# Editing a nanobody against a DUF2190 domain-containing protein

The target is a bacterial DUF2190 domain-containing protein.

Target sequence: MNIPGLTTAKRAVGAVAPRRICVHGASDGLAAQAADGTALLIGISTDIPANDGQSFDVYRSGLAPVEYGGNVTRGNPLTADSLGRAIAATIPPAATTYIIGFAEESGVLGDIGSALIAPAVLPVSA

Starting nanobody, numbered sequentially: EVQLVESGGGLVQPGGSLRLSCAASGFTFSDYAMGWFRQAPGQEREFVALIADGDGRTDYSDSARGRFTISRDNAKNTVYLQMNSLKPEDTGVYFCAASPAYLARGTTGYLYWGQGTQVTVSS

Modelled complex:
């Protein structure tokens, strides 16, 4: 399901596959495919891939399709795996973990699920 | 071909200082955040410091904060780590790395890696 509220254009640093979680790049206007949940997750790429240096759109709010990187249960907070796919975040996390939002649909590895984009941080327990 | 080449490691007494350098080539240096990681024998690589481009924002591990300073020189495609007040627990191989992501603290966020330079802190 795709009901985006806000979409912004970014320039890719490295390749960005379709339906992957994204992070800010090192300078204003840049974005990259996420490789874990250790940095702020900003949105999800569209169904159009981008090569390094190309402009691309990032869904920043609303419901966006996202590729799952493992088993996801509806309602799970979602973080990124090494390929920028959505995986269920560990609660409580072993280290501070960023999430892109919450799963709207359950699914398994390789499924195109749906995420409510609500960026947040899960602090490590005290 | 992307290359990151560290230099400046060596043997130093506790309380001493070292300045590490990392020369980068084969990619648009100013598009990448740069970081330093270290690894003691038998342990995983651990985050030490990072510096973003553009705004010059930095972040440090708890063990490095206050003692180490990361900096970069885009004209020379080089990132530096000034290490002061060195302790024996700072001993390890120090790796330079490049990330397309802003402020990534984990190794998986880093796309390119150097071969490392040895830092040994002992009497």
């Amino acid at each position: 399901m795709n009901i985006p509220g806000l979409t912004t254009a970014k320039r890719a640093v490295g390749a960005v596959a379709p339906r992957r979680i994204c992070v800010h790049g090192a300078s204003d206007g840049l974005a990259a495919q996420a490789a874990d949940g250790t940095a702020l997750l900003i949105g999800i790429s569209t169904d159009i891939p981008a090569n390094d240096g190309q402009s691309f759109d990032v869904y920043r709010s609303g419901l966006a399709p996202v590729e799952y990187g493992g088993n996801v249960t509806r309602g799970n907070p979602l973080t990124a795996d090494s390929l920028g796919r959505a995986i269920a975040a560990t609660i409580p996390p072993a280290a501070t973990t960023y999430i892109i939002g919450f799963a709207e649909e359950s699914g398994v590895l390789g499924d195109i699920g749906s995420a409510l984009i609500a960026p947040a941080v899960l602090p490590v327990s005290a | 071909e992307v290359q990151l080449v560290e230099s400046g490691g060596g043997l130093v007494q506790p309380g001493g200082s070292l300045r590490l350098s990392c020369a980068a080539s084969g990619f648009t240096f100013s598009d990448y955040a740069m970081g330093w990681f270290r690894q003691a024998p038998g342990q995983e690589r651990e985050f030490v410091a990072l510096i973003a481009d553009g705004d010059g924002r930095t972040d440090y591990s708890d063990s490095a904060r206050g003692r180490f300073t990361i900096s970069r020189d885009n004209a020379k495609n080089t990132v530096y780590l000034q290490m002061n007040s060195l302790k024996p627990e700072d001993t390890g191989v120090y790796f330079c790395a490049a990330s397309p992501a802003y402020l990534a603290r984990g190794t998986t966020g880093y796309l390119y890696w150097g071969q490392g330079t040895q830092v040994t802190v002992s009497s």

The structures and binding effects described here may be plausible, but all are computed predictions, not measurements.

## Round 1: D31Y

The edit D31Y puts a tyrosine in the binder's CDR1 loop, where D31 forms a salt bridge with target R11 and rests against target V13 and L30.

The variant is predicted to bind far worse, and its position on the target cannot be modelled reliably. Tyrosine probably costs the charge pairing with arginine, and its ring may be too large for the site. The starting design is kept.

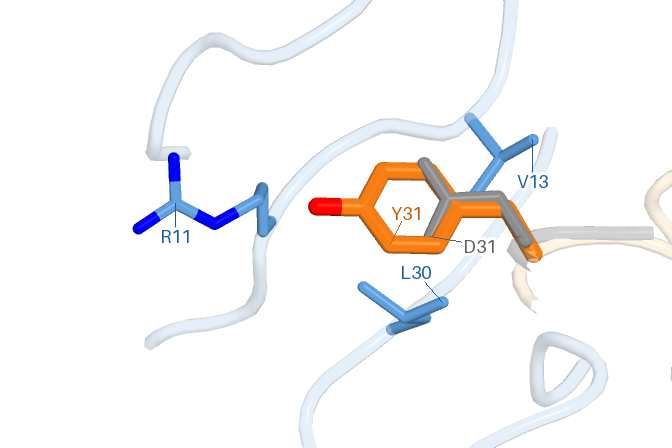
Close-up of D31Y, with the old side chain in gray, the new one in orange, and target R11, V13 and L30 in blue. Here and below, any dashes link polar atoms that lie close in one sampled model; only those that persist from model to model count as bonds in the text.

## Round 2: T108S

In CDR3, T108S removes a methyl group. The threonine hydrogen-bonds to the backbone of target A35 and to target D36, which it also leans on.

Predicted affinity is essentially unchanged. Serine makes the same contacts, suggesting that the shared hydroxyl is enough here. The edit is not carried forward.

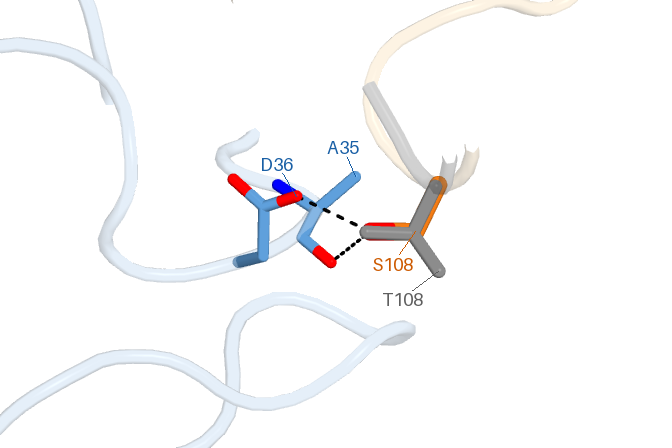
T108S beside target A35 and D36.

## Round 3: Y102E, G106S and T108S

T108S returns with two other CDR3 edits, Y102E and G106S. Binder Y102 makes a backbone-to-backbone hydrogen bond with target H24 and lies along target H24, G25 and A26. Binder G106 only grazes target D36 and T38, while T108 bonds to target A35 and D36.

Together the edits are predicted to boost binding, giving a new best design so far. E102 retains the backbone bond, which needs no particular side chain, and still touches target H24. S108 keeps its hydrogen bonds, and S106 adds one to target D36. Offering a hydroxyl to that carboxylate is a plausible source of the gain, though this round does not isolate it.

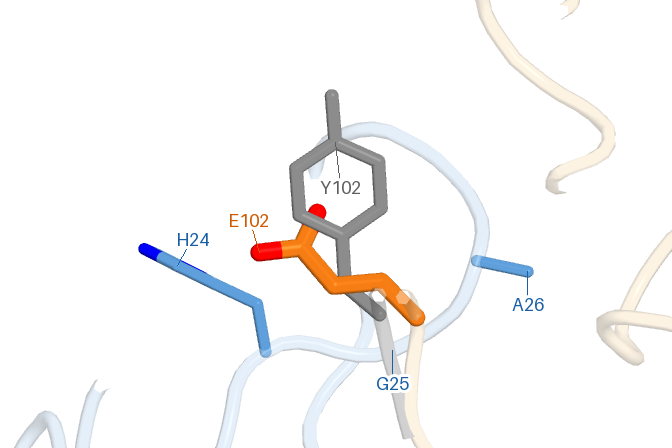
Y102E with target H24, G25 and A26.

## Round 4: D31F, Y32V and A33I

D31F, Y32V and A33I make a stretch of CDR1 more hydrophobic. Beforehand, D31 pairs with target R11, both D31 and Y32 contact target V13, and A33 brushes target A26.

Predicted affinity decreases sharply, and no dependable bound structure emerges. As in round 1, the salt bridge cannot form, but reshaping the neighboring positions may also hurt. All three edits are dropped.

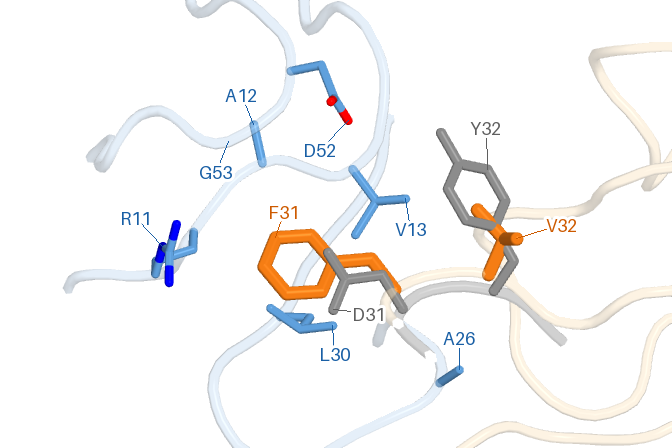
D31F and Y32V among target residues including R11, V13, A26 and L30.

## Round 5: D53N, G54W and A101N

This round combines D53N and G54W in CDR2 with A101N in CDR3. D53 hydrogen-bonds to target S27, and the backbone of G54 bonds to target S27 and the backbone of target A26. A101 lightly touches target V23, H24 and A32.

This design is predicted to bind much worse and is discarded. Its placement is too uncertain to reveal new contacts. Glycine permits backbone shapes that tryptophan resists, so CDR2 may be distorted, and a polar asparagine may sit poorly beside target V23.

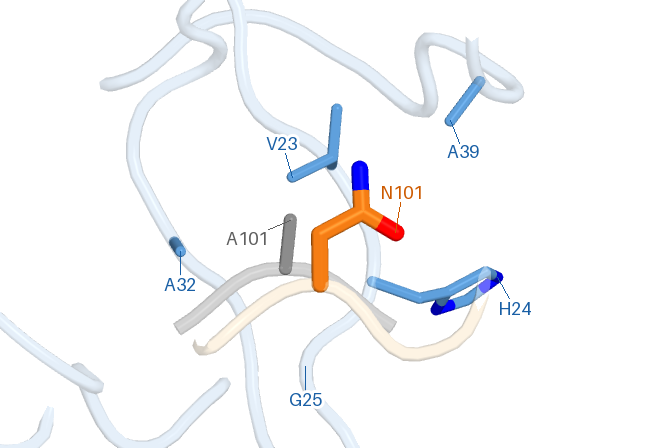
A101N near target V23, H24 and A32.

## Round 6: A52I and A104Y

Two binder alanines grow through A52I and A104Y. A52 in CDR2 scarcely reaches target A26, and A104 in CDR3 has no consistent contact with the target.

Predicted affinity increases, and both edits join the best design so far. I52 now presses against target A26. Y104 nestles against target V23, A35, D36 and A39 and hydrogen-bonds to the backbone of A35 and D36, while binder S108 loses its bond to target A35. Tyrosine seems well suited to this patch, offering a ring to the nonpolar side chains and a hydroxyl to the backbone. The isoleucine may contribute too.

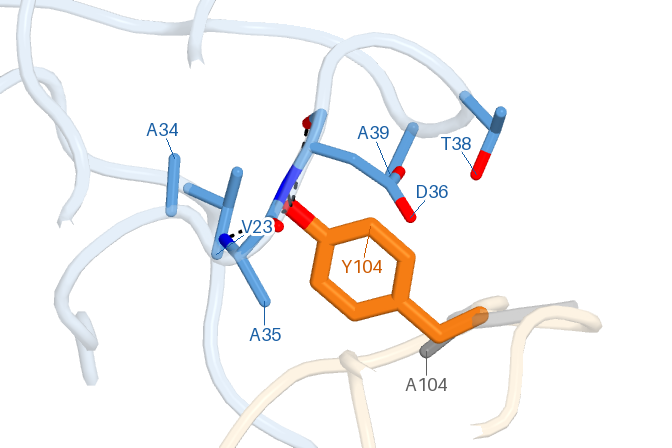
A104Y with target V23, A35, D36 and A39.

## Round 7: Y104N and S106Y

Y104N removes the ring lying against target V23, A35, D36 and A39, and S106Y replaces the serine that hydrogen-bonds to target D36.

The pair is predicted to diminish binding greatly and is not kept. N104 only skims target D36 and T38, while Y106 rests on target T38 without the serine's bond. A tyrosine farther along the loop apparently cannot replace the lost interactions.

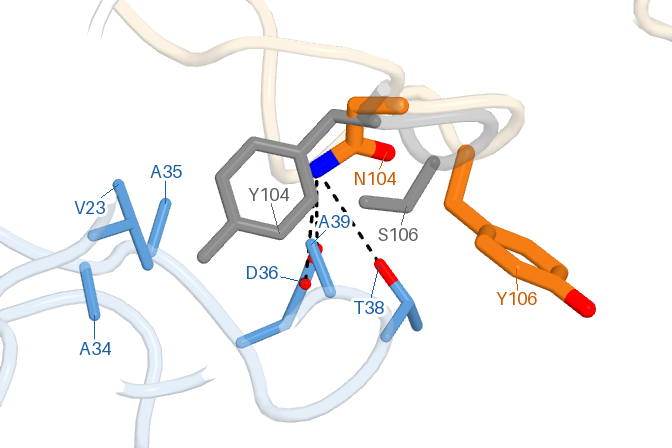
Y104N and S106Y near target V23, A35, D36, T38 and A39.

## Round 8: E102Y and Y104G

E102Y restores a starting residue, and Y104G removes a side chain altogether. E102 bonds to the backbone of target H24 and touches H24 and G25, while Y104 covers the patch around target V23 and A35.

There is a large decrease in predicted affinity, so the round 6 design stays. Y102 keeps the backbone bond, but G104 makes no lasting contact, and binder A101 slips off target V23. The vacated patch is the likelier cause, although the two edits are not separated here.

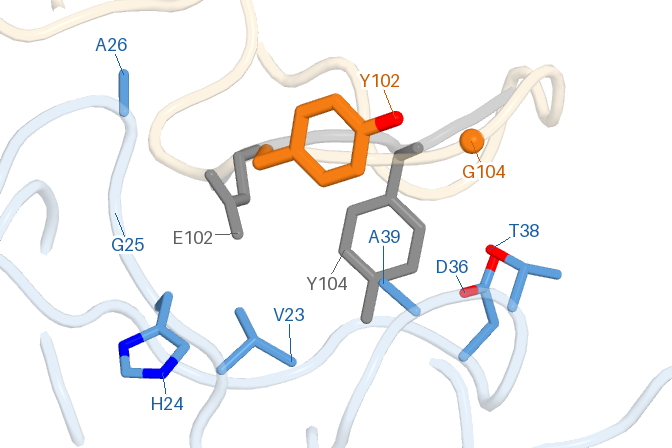
Y104G and E102Y with target V23, H24, G25, D36 and A39.

## Round 9: Y32F, L103I and Y104F

Y32F and Y104F each remove a hydroxyl, and L103I moves a side-chain branch. Y32 sits against target V13, L103 has no stable target contact, and Y104 both covers its patch and bonds to the target backbone.

The variant is predicted to bind far worse and is set aside. F32 still meets target V13, and I103 just reaches target A39. F104 touches target D36 and A39 but loses the hydrogen bonds and the contact with target V23 and A35. The hydroxyl may therefore hold the ring in place, though the other edits could account for part of the loss.

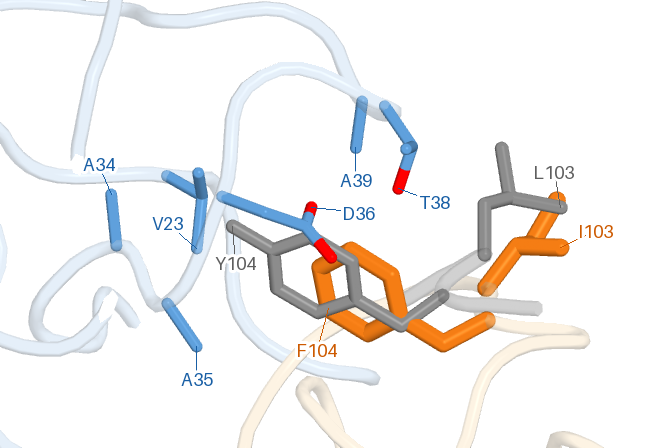
Y104F and L103I beside target V23, A35, D36 and A39.

## Round 10: D53T and A101Y

The edits are D53T and A101Y. In the best design so far, binder D53 makes only glancing contact with target A26, and A101 rests on target V23.

Predicted affinity decreases steeply, and neither edit is retained. Yet new contacts appear: T53 lies against target A26, and Y101 touches target V23, A32 and A35 and bonds to the backbone of target Q33. Binder Y32 gains a hydrogen bond to target D52, as does Y104 to target D36 and T38.

Meanwhile, binder I52 leaves target A26, and E102 loses both its backbone bond and its packing with target H24. The bulky ring at 101 may force the binder to sit differently. Added contacts need not make up for those they displace.

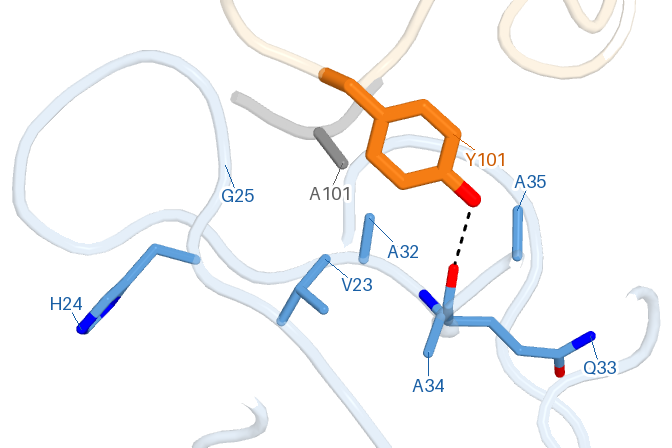
A101Y among target V23, H24, A32, Q33 and A35.

## Round 11: Y104S

Y104S keeps a hydroxyl but removes the ring that spans target V23, A35, D36 and A39.

This single edit is predicted to diminish binding, so tyrosine stays. S104 merely brushes target D36 and T38, and binder A101 loses target V23, although S108 regains its bond to target A35. This round isolates the value of Y104: serine is presumably too short to cover the patch or reach the same backbone groups.

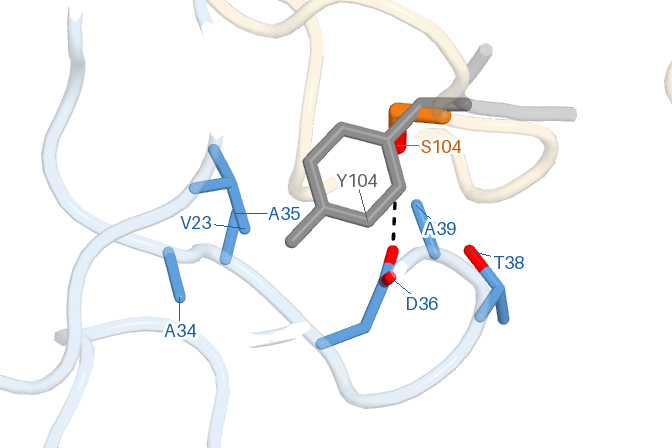
Y104S with target V23, A35, D36, T38 and A39.

## Round 12: Y32G and G109Y

Y32G takes a ring out of CDR1, and G109Y adds one to CDR3. Y32 contacts target V13, whereas G109 hardly touches target A35.

The result is predicted to bind much worse and is dropped. Without a trustworthy model of the complex, the cause stays open. Uncovering target V13 and crowding CDR3 are both possibilities.

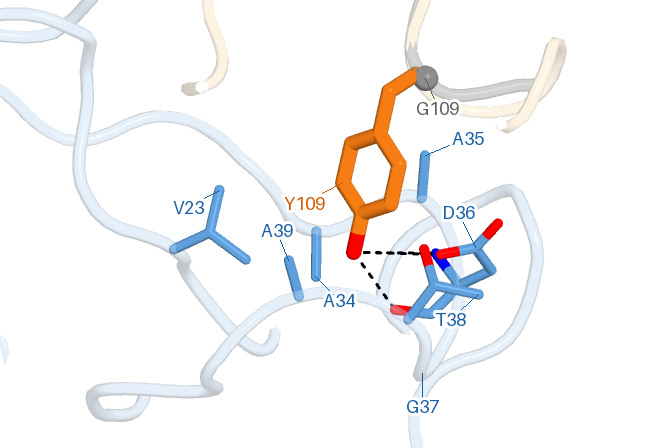
G109Y near target A34, A35 and D36.

## Round 13: I52V, E102Y and S108T

I52V shortens the side chain on target A26, while E102Y and S108T restore starting residues. E102 contacts target H24 and G25, and S108 hydrogen-bonds to target D36.

Predicted affinity stays about level, and the best design so far is unchanged. V52 still touches target A26, and Y102 preserves the backbone bond with target H24. T108 trades its hydrogen bond for contact with target A35 and S82, and A101 loses target V23. These positions appear tolerant, unless opposing effects cancel. That also points toward Y104G as the main problem in round 8.

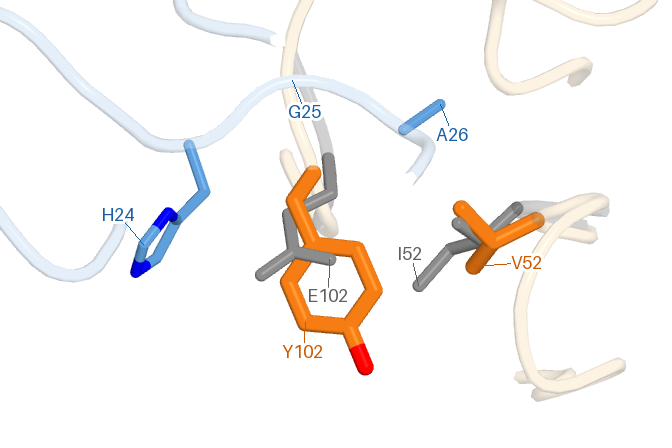
E102Y and I52V beside target H24, G25 and A26.

## Round 14: S106E

S106E puts a carboxylate in place of the hydroxyl that hydrogen-bonds to target D36.

The edit is predicted to diminish binding and is not adopted. E106 has only faint contact with target D36 and T38. Charged glutamate cannot donate the serine's hydrogen bond, and the nearby aspartate probably repels it.

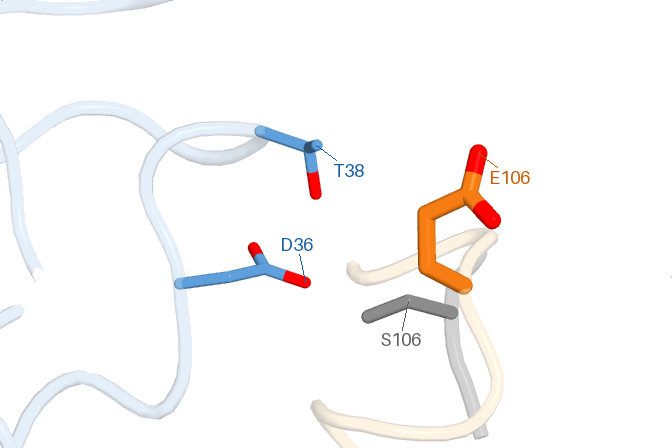
S106E with target D36 and T38.

## Round 15: S30D and Y32N

S30D and Y32N both alter CDR1, where S30 grazes target S27 and Y32 leans on target V13.

Predicted affinity decreases, and the edits are left behind. D30 touches target S27 as lightly as serine does, while N32 only skims target V13 and A26. Poorer nonpolar contact with the valine is a reasonable explanation, though the added charge may matter as well.

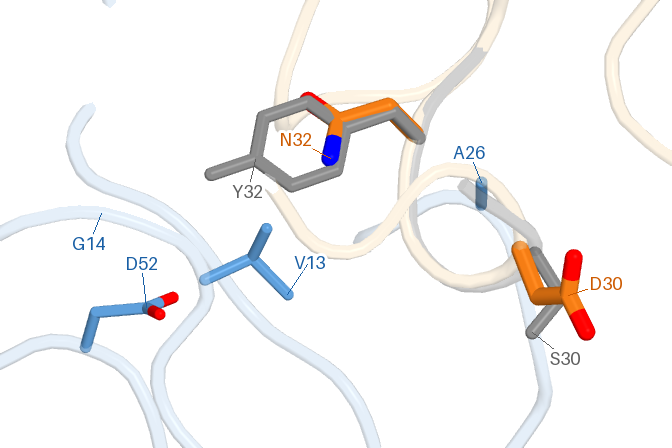
Y32N and S30D near target V13, G14, A26 and D52.

## Round 16: A33T

A33T introduces a branched, hydroxyl-bearing side chain in CDR1, where the alanine just reaches target A26.

This variant is predicted to bind better, and the edit is kept. T33 still touches target A26 only lightly, and binder A101 loses its packing against target V23, so the contacts do not explain the gain.

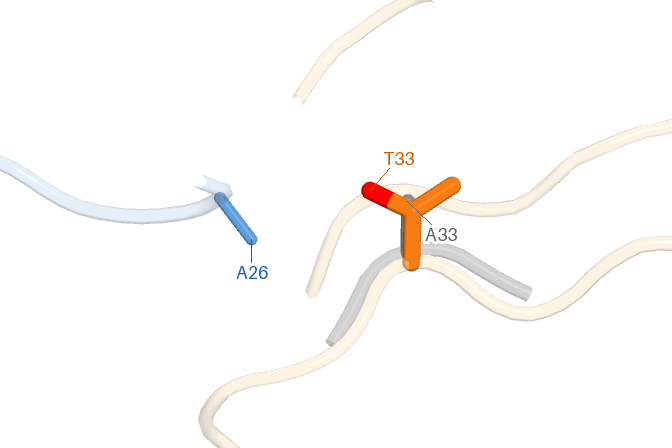
A33T beside target A26.

## The resulting design and what the predictions favor

The best design overall carries A33T, A52I, Y102E, A104Y, G106S and T108S. It is predicted to bind far better than the starting nanobody, and its interface is modelled with confidence.

Final sequence: EVQLVESGGGLVQPGGSLRLSCAASGFTFSDYTMGWFRQAPGQEREFVALIIDGDGRTDYSDSARGRFTISRDNAKNTVYLQMNSLKPEDTGVYFCAASPAELYRSTSGYLYWGQGTQVTVSS

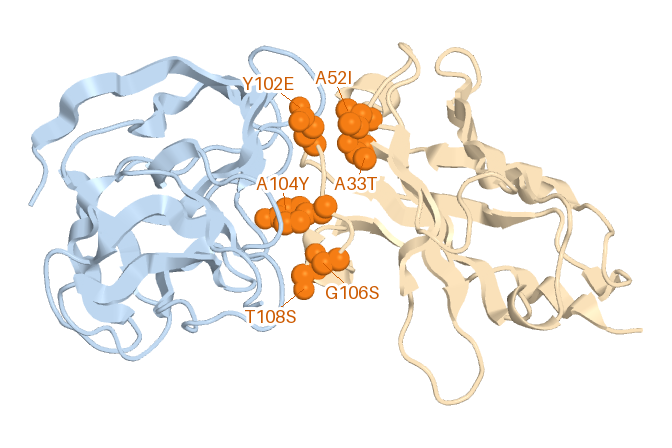
The whole final complex, with the target in pale blue, the binder in pale orange, and side chains that differ from the start as orange spheres.

In CDR3, the predictions favor tyrosine at binder position 104, covering target V23, A35, D36 and A39 and bonding to the backbone there. They also favor a small hydrogen-bond donor such as serine at 106, facing target D36. Position 102 pairs with target H24 through its backbone and appears to accept glutamate or tyrosine, while 108 accepts serine or threonine. Binder P100 contacts target V13 and A32, but no alternative is tested.

In CDR1, the favored arrangement has aspartate at 31 opposite target R11, an aromatic ring at 32 against target V13, and, for unclear reasons, threonine at 33. In CDR2, a branched hydrophobic residue at 52 suits target A26.

The clearest things to avoid, each predicted from a single edit, are swapping binder D31 for a bulky ring, shrinking Y104 and placing an acid at 106. Removing the Y104 hydroxyl or the Y32 ring, or enlarging position 54, 101 or 109, also looks unfavorable, though those edits appear only in combinations.